Mutating a minibinder against a diacylglyceryl transferase

The target was a diacylglyceryl transferase from Alphaproteobacteria, possibly a single domain of it: MALPVQNEFEEIDNPLDVVEHMAVQNKWVFDRNSENEINLAFQGQWGDYHLTVSWRDQIETLHLTCALELRVPANRRQEMQALLNLINEQLWIGHFEMWDQEGQIAYRYGLLLAAVEGASLEQCQSMIEIAVDACDRFYPACQYVIWAGKTAKDAAEAALFETAGTA

The starting binder had 65 residues: DDEVYAVREGDKIIAIAMPKKDLENNPDVELIYKDGKLYVYNKETGLKKLAEEDKEKGLVYIFAR

A model of the two together, with the target as the first chain:
Amino acid sequence: MALPVQNEFEEIDNPLDVVEHMAVQNKWVFDRNSENEINLAFQGQWGDYHLTVSWRDQIETLHLTCALELRVPANRRQEMQALLNLINEQLWIGHFEMWDQEGQIAYRYGLLLAAVEGASLEQCQSMIEIAVDACDRFYPACQYVIWAGKTAKDAAEAALFETAGTA
Amino acid sequence: DDEVYAVREGDKIIAIAMPKKDLENNPDVELIYKDGKLYVYNKETGLKKLAEEDKEKGLVYIFAR
């Protein structure tokens, strides 16, 4: 059957090759637009998520950005900043930020691979799944601030901290 | 009414409720009534989501995919 690539590892330590392999195996929609960048698209619960995974060899870091398809009007951006702080308090992995110039919200995460032999399939899969899950979980709170004019506190209570004992 | 909340199935949010007035006043959103159904159309993304109106509470429920 198919053999691994010639047992040579010295020239192949770009972890995006692992991400691409995983995307092919899972039949994900992706575009490897350079040696150091792959774009992926996922259908999330609330909209489409566009992920960019980049390899920065100089600092040995895989970097993931996942932009939400939301635009924060200028008059809601201060409240959104407050909400994102509350969201980020709930996160151990990655964070959400807002790009003020366009009012776009994005999840960001960096996986440092210094002193290791690259990324495993499981690390790459977990990194992407965690990002998608975070976007699914926190999108409603962002939407309440943007579309319903809620304060960050009220949006968080409605969508983040509902602990009404539902198991 | 200013009520908003999430409709959950376990830990998963399956719909979100918003005041109809807030959606009607949002220029990025269009409410589309067709064949006895309500859809919320997001002009920024082009997505059209099935919704349901609760006229007594003045709420619109927007369903996840």
């Amino acid at each position: 059957m198919a053999l691994p690539v010639q047992n040579e590892f010295e020239e192949i330590d770009n972890p995006l090759d692992v991400v691409e392999h995983m995307a092919v195996q899972n039949k994900w929609v992706f575009d490897r637009n350079s040696e150091n960048e792959i774009n992926l698209a996922f259908q999330g619960q609330w909209g489409d998520y566009h992920l960019t995974v980049s390899w920065r060899d100089q600092i040995e870091t895989l970097h993931l950005t996942c932009a939400l398809e939301l635009r924060v009007p200028a008059n809601r951006r201060q409240e959104m900043q407050a909400l994102l702080n509350l969201i980020n308090e709930q996160l151990w992995i990655g964070h959400f930020e807002m790009w003020d110039q366009e009012g776009q919200i994005a999840y960001r995460y960096g996986l440092l691979l210094a002193a290791v032999e690259g990324a495993s399939l499981e690390q790459c899969q977990s990194m992407i799944e965690i990002a998608v899950d975070a976007c699914d979980r926190f999108y409603p709170a962002c939407q309440y601030v943007i579309w319903a004019g809620k304060t960050a506190k009220d949006a968080a209570e409605a969508a983040l901290f509902e602990t009404a004992g539902t198991a | 009414d200013d009520e908003v909340y999430a409709v959950r199935e376990g830990d998963k949010i399956i719909a979100i409720a918003m005041p109809k007035k807030d959606l009607e006043n949002n220029p990025d959103v269009e409410l589309i009534y067709k064949d006895g159904k309500l859809y919320v159309y997001n002009k920024e993304t082009g997505l059209k989501k099935l919704a349901e109106e609760d006229k007594e509470k003045g709420l619109v429920y927007i369903f996840a995919r």

The site combined a target loop around Trp46 with a helical stretch bearing Pro140, Tyr144 and Trp147. The binder met this largely nonpolar surface with side chains from its strands and loops. All structures and outcomes described here were computed, and none was measured in the laboratory. Each variant was made by mutating the incumbent, the best binder up to that point.

1. Tyr5Lys/Glu44Asp changed two binder loops. The backbone of Tyr5 had hydrogen-bonded to target Tyr144, and Glu44 had grazed target Arg71. The variant ranked higher and became the incumbent. Lys5 lay against target Ala158 and Asp44 against Arg71. Binder Ala6 and Ala17 gained backbone hydrogen bonds to target Ala158 and Tyr144, respectively, while binder Asp2 lost one to target Lys150. Better backbone pairing may have helped, though neither mutation was tested alone.

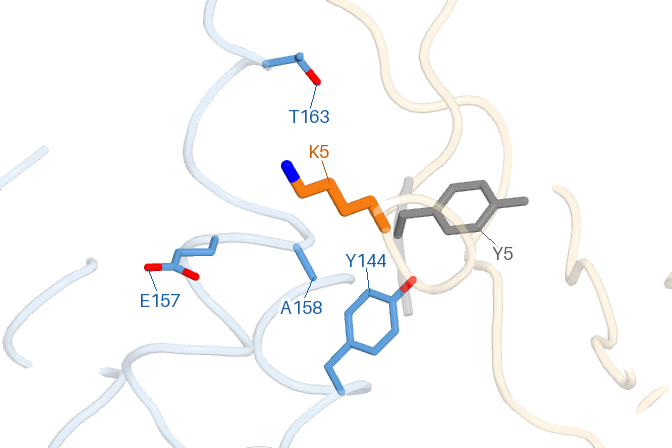
Tyr5Lys, with the old side chain in gray, the new one in orange, and target Tyr144, Glu157, Ala158 and Thr163 in blue. These views use one predicted model apiece and draw its polar contacts as dashes; the discussion ignores those that don't recur across predictions.

2. Ile14Gln put a polar amide in place of a strand residue that only brushed target Trp46. The result was a predicted loss, and the variant could not be placed reliably on the target. Since isoleucine favors strands, it may have supported the binder's own fold.

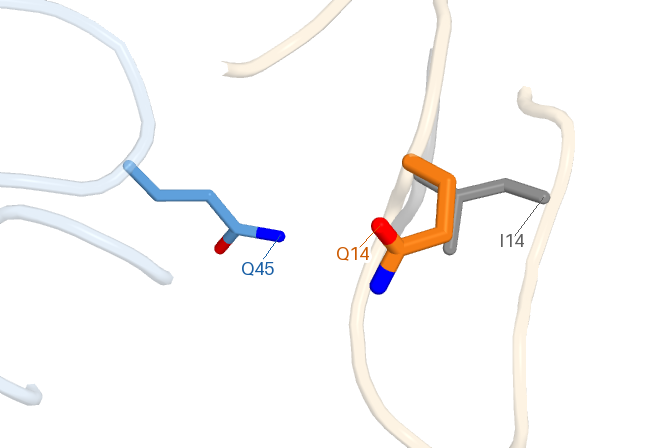
Ile14Gln, shown with target Gln45.

3. Asp11Phe introduced an aromatic ring at a loop position with no lasting target contact. This variant ranked lower, and its binding geometry was uncertain. The contacts offered no explanation.

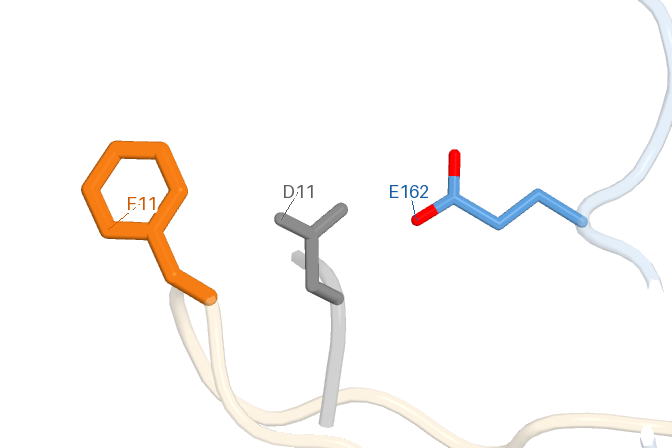
Asp11Phe and target Glu162, with the variant overlaid on the earlier pose.

4. Lys5Met/Ile13Leu altered the lysine beside target Ala158 and an isoleucine nestled among target Trp46, Pro140 and Ala159. The modelled interaction got weaker, with no dependable arrangement of the two chains. Leucine is about as hydrophobic as isoleucine but branches differently, so shape may have mattered, as may the lost charge at position 5.

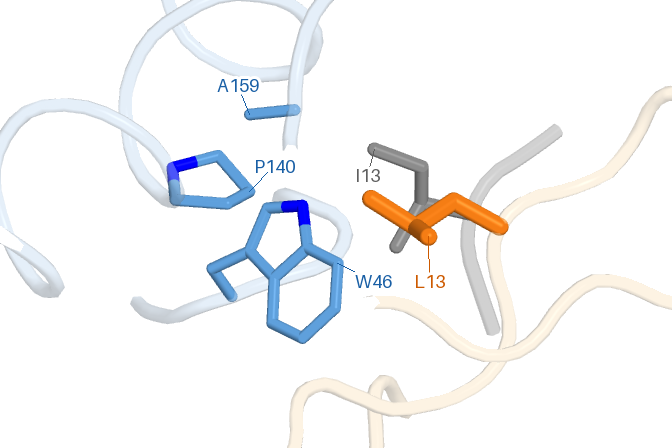
Ile13Leu among target Trp46, Pro140 and Ala159.

5. Val4Gln/Val29Tyr replaced valines that touched target Lys150 and Trp147, respectively. The variant was expected to be a weaker binder, and its placement remained unresolved. Tyrosine may have been too bulky beside Trp147, although the glutamine could also have been responsible.

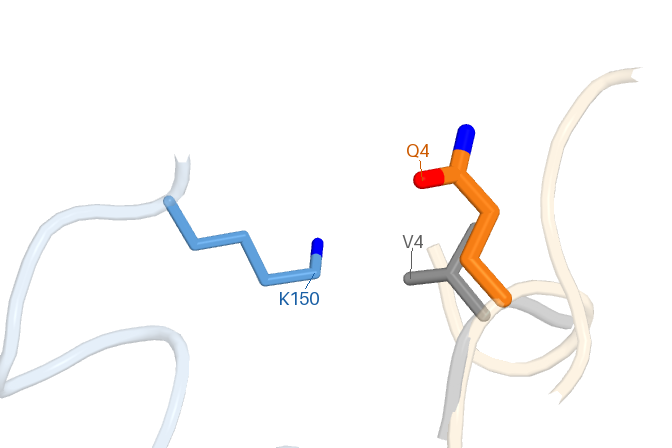
Val4Gln, shown with target Lys150.

6. Ala6Met/Phe63Tyr enlarged two residues. Ala6 had touched target Ala159 while its backbone hydrogen-bonded to target Tyr144 and Ala158, and Phe63 had skimmed target Trp46. The pair ranked lower and gave no trustworthy model of the complex. Where the backbones approached so closely, methionine plausibly lacked room.

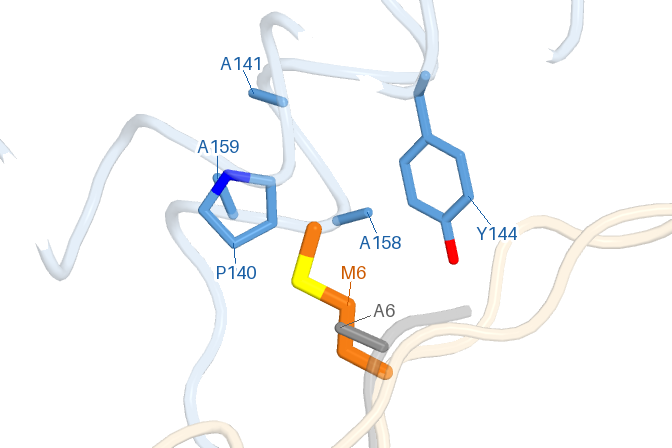
Ala6Met with target Pro140, Ala141, Tyr144, Ala158 and Ala159.

7. Glu3Val/Lys48Glu changed two charged residues, neither in steady contact with the target. A predicted gain made this the incumbent. Val3 rested against target Asp154, Glu157 and Ala158, while Glu48 stayed out of the interface. Binder Asn26 gained a hydrogen bond to the backbone of target Trp147, though binder Val4 and Arg8 lost contacts. Removing a negative charge near an acidic helix was the likelier cause, but a contribution from Glu48 could not be excluded.

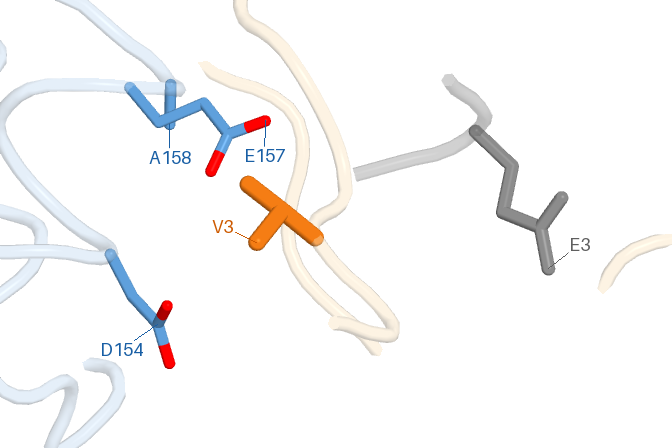
Glu3Val with target Asp154, Glu157 and Ala158, the old binder overlaid on the new pose.

8. Lys49Val shortened a strand residue that lay against target Trp46. The predicted loss was large, and no convincing binding mode emerged. Lysine can lay its long hydrocarbon stem on a ring and donate hydrogen bonds from its tip, so valine probably lacked the reach, the polar end or both.

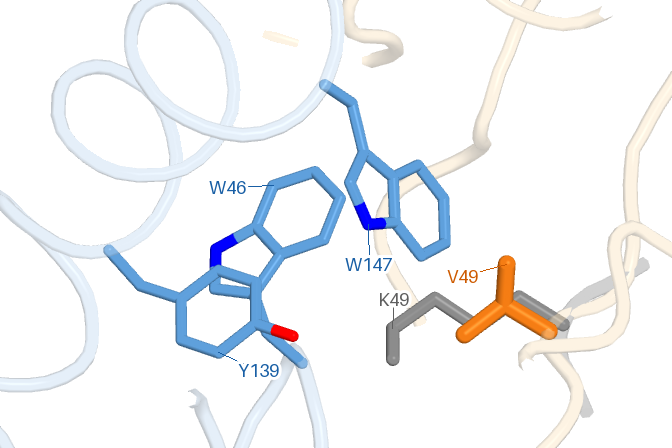
Lys49Val with target Trp46, Tyr139 and Trp147, the variant overlaid on the earlier pose.

9. Asp2Asn/Ala6Thr changed an aspartate by then free of steady contacts and the alanine whose backbone bonded to target Tyr144 and Ala158. The variant ranked far lower and could not be positioned with confidence. Crowding at position 6 again seemed plausible, this time from branching next to the backbone, though the effect of Asn2 was unknown.

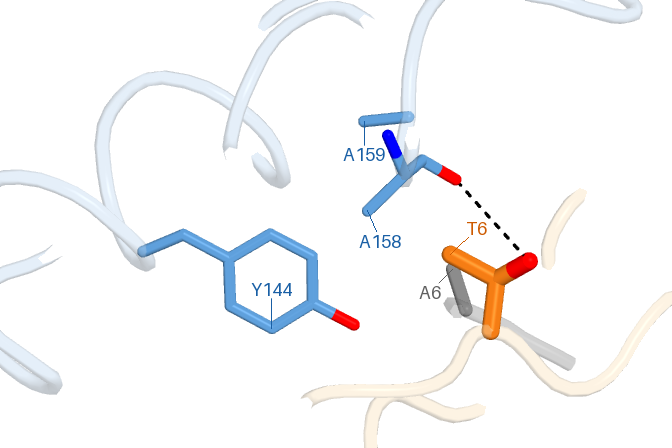
Ala6Thr beside target Tyr144, Ala158 and Ala159.

10. Asn42Asp exchanged an amide for a similarly sized carboxylate at a strand position against target Trp147. The modelled interaction got much stronger, and the mutation was carried forward. Asp42 kept the packing and added a hydrogen bond to Trp147, probably because a carboxylate is a good acceptor for the indole NH. Elsewhere, binder Arg8, Thr45 and Arg65 picked up target Glu162, Leu70 and Gly47, respectively, while binder Ile16 left target Gln143.

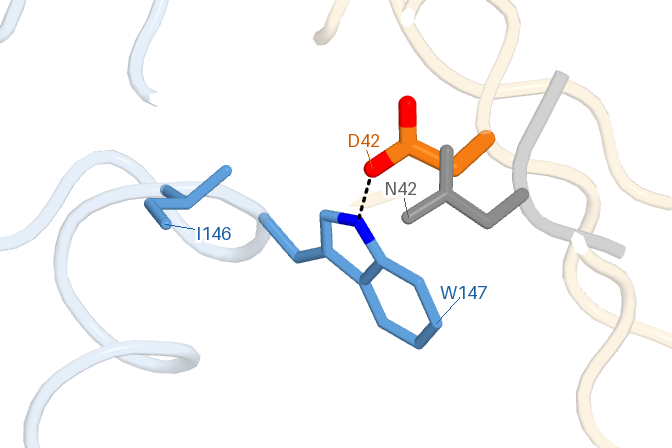
Asn42Asp beside target Ile146 and Trp147.

11. Arg8Asn/Asp44Ser removed two charges. Arg8 had touched target Glu162 and hydrogen-bonded to the backbone of target Ala159, while Asp44 had met target Arg71. This was expected to be a much weaker binder. Ser44 still reached Arg71, but Asn8 made no steady contact, and binder Val3 and Lys5 lost packing. Asparagine may have been too short, although the lost charge near Arg71 could also have counted.

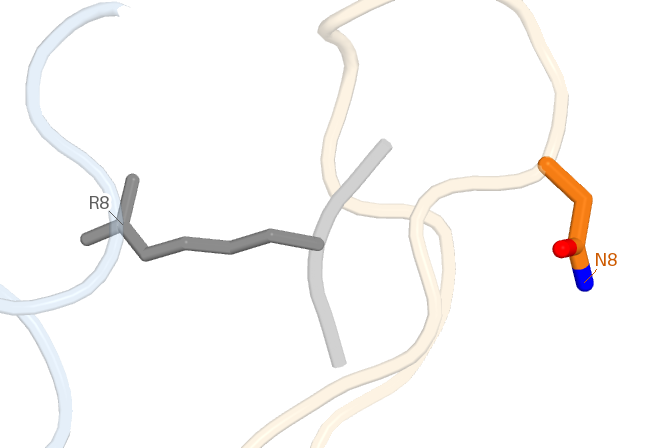
Arg8Asn, with the old binder overlaid on the new pose and no target residue near enough to draw.

12. Ile13Thr/Ala15Met altered one strand, where Ile13 sat among target Trp46, Pro140 and Ala159 and Ala15 scarcely reached Trp46. A large predicted loss followed. The binder shifted, both new side chains made only glancing contacts, and binder Val3 left its helix. Threonine was probably too small and polar for the cluster, though methionine's bulk may have added to the shift.

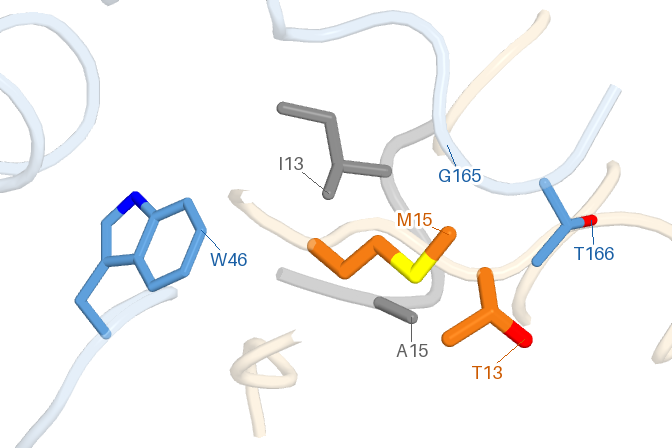
Ile13Thr/Ala15Met with target Trp46, Gly165 and Thr166, the old binder overlaid on the new pose.

13. Asp44Glu/Ala64Ser modified loop residues touching target Arg71 and Trp46, respectively. The ranking was essentially unchanged, so the incumbent stayed. Both contacts survived, and Ser64 also reached target Gln45. These positions apparently tolerated conservative changes.

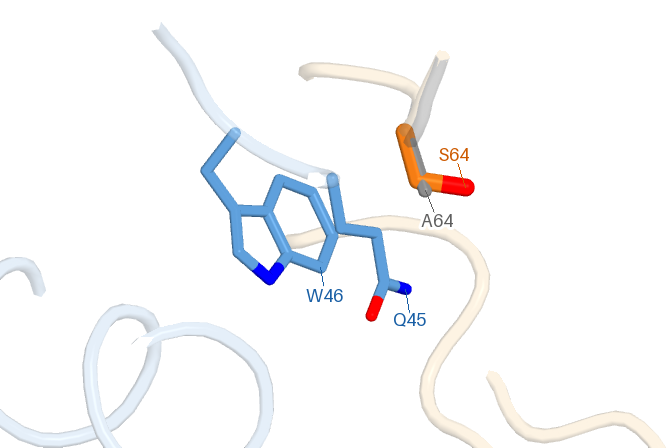
Ala64Ser beside target Gln45 and Trp46.

14. Ile16Trp enlarged a strand residue surrounded by target Trp46, Tyr139, Pro140 and Tyr144. The variant ranked far lower. Tryptophan kept these neighbors except Tyr139, but binder Ala6 lost its hydrogen bond to Tyr144, and binder Val3 lost part of its packing. The ring seemed to overfill the space and disturb contacts farther away.

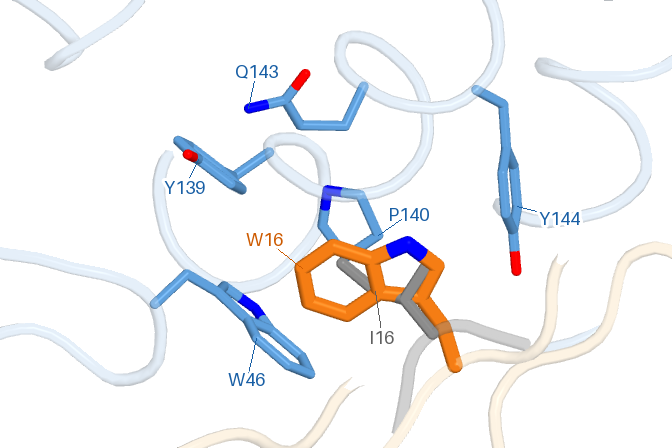
Ile16Trp among target Trp46, Tyr139, Pro140, Gln143 and Tyr144.

15. Ile13Lys/Ala64Glu placed charges at two positions touching target Trp46, the first also meeting target Pro140 and Ala159. The modelled interaction became far weaker. The binder moved, and although Glu64 hydrogen-bonded to target Tyr139, Lys13 found no steady partner. The cost of burying a charge in a nonpolar cluster was a likely contributor.

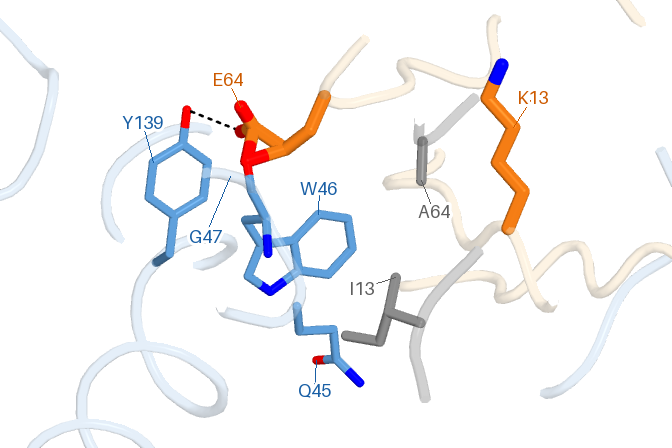
Ile13Lys/Ala64Glu with target Gln45, Trp46, Gly47 and Tyr139, the old binder overlaid on the new pose.

16. Arg8Trp replaced the arginine that reached target Glu162 and the backbone of target Ala159. It ranked about level with the incumbent and was not kept. Trp8 lay against target Ala159 and Thr163, suggesting that new packing could offset the lost hydrogen bond and that a positive charge was not essential here.

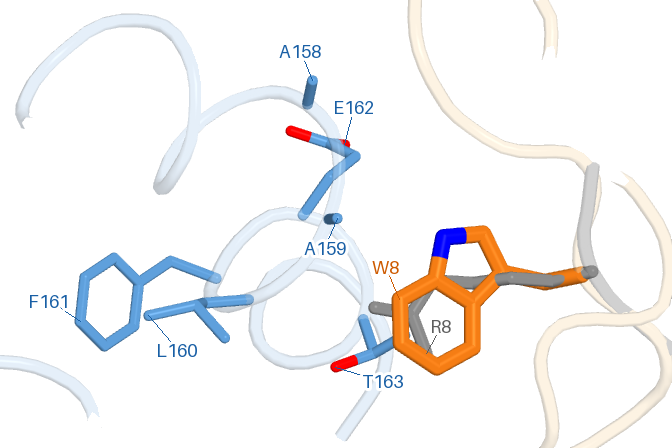
Arg8Trp along the target segment from Ala158 to Thr163.

17. Val4Leu lengthened a loop residue in light contact with target Tyr144 and Ala158. The outcome was a predicted loss. Leu4 only grazed Ala158, and binder Lys5 lost its contact there, although binder Ile16 regained target Gln143. The longer side chain may have unsettled the binder's N-terminal loop.

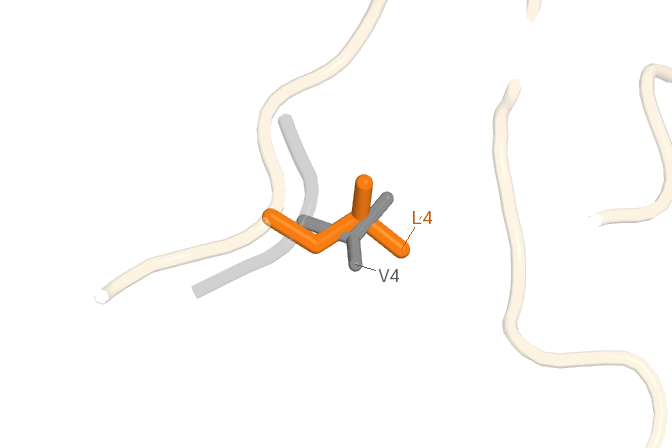
Val4Leu, with no target residue near enough to draw.

18. Ala6Trp/Arg8Phe put rings in place of the alanine bonded to target Tyr144 and Ala158 and the arginine contacting target Ala159 and Glu162. The variant was expected to be a far weaker binder. Trp6 touched target Pro140 and Ala159 but lacked alanine's backbone hydrogen bonds, Phe8 merely brushed target Thr166, and binder Val3 lost its packing. Because position 8 had tolerated a large ring, bulk at position 6 was the more probable cause.

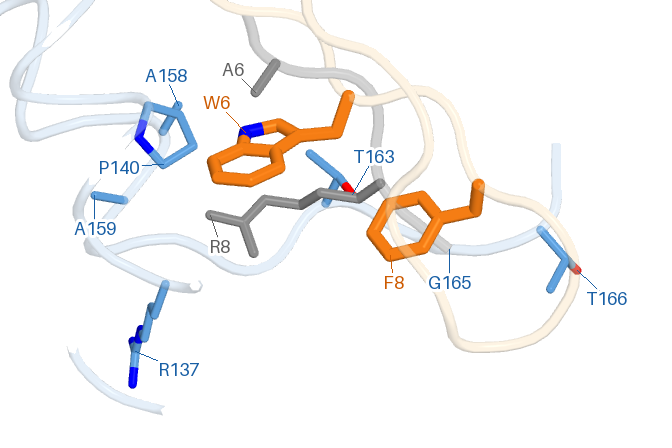
Ala6Trp/Arg8Phe with target residues including Pro140, Ala158, Ala159 and Thr166.

The best design was variant 10, which carried Glu3Val/Tyr5Lys/Asn42Asp/Glu44Asp/Lys48Glu. It ranked far higher than the start, and its interface was predicted with confidence.

Its sequence was: DDVVKAVREGDKIIAIAMPKKDLENNPDVELIYKDGKLYVYDKDTGLEKLAEEDKEKGLVYIFAR

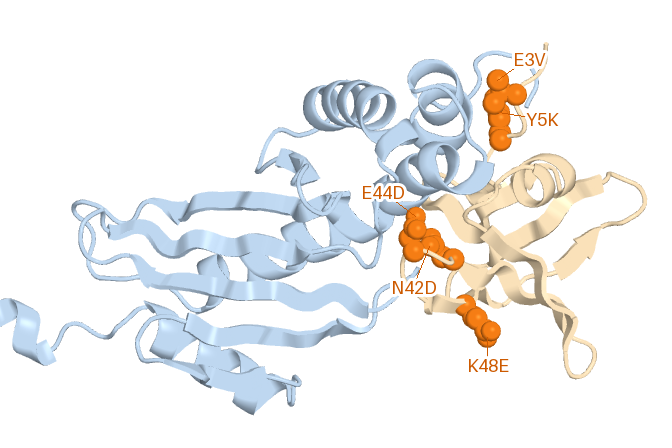
The final complex, with the target in pale blue, the binder in pale orange and the side chains that differ from the start as orange spheres.

The predictions favored a binder that fitted closely around the target's two interface tryptophans. At target Trp46 and Pro140, medium-sized branched hydrophobic residues, binder Ile13 and Ile16, fared best. Target Trp147 was surrounded by binder Met18, Leu23, Val29, Val40 and Ile62, and a carboxylate at binder position 42, hydrogen-bonded to that ring, gave the clearest gain from a single mutation. The long binder Lys49 linked the two regions, bonding to the Trp46 backbone and touching Trp147.

Along the target stretch from Asp154 to Thr163, the models preferred an uncharged valine at binder position 3 and a small alanine at position 6 that let the backbones pair, although both inferences came from paired mutations. Position 8 accepted arginine or tryptophan, each able to reach the target. At the edges, binder Asp22 and Arg65 formed salt bridges with target Lys150 and Asp48, neither tested by mutation, and an acidic residue at position 44 met target Arg71. The predictions argued against extra bulk at binder positions 4, 6 and 16, polar or charged replacements for Ile13 and Ile14, a phenylalanine at position 11, and shortening Lys49 to valine.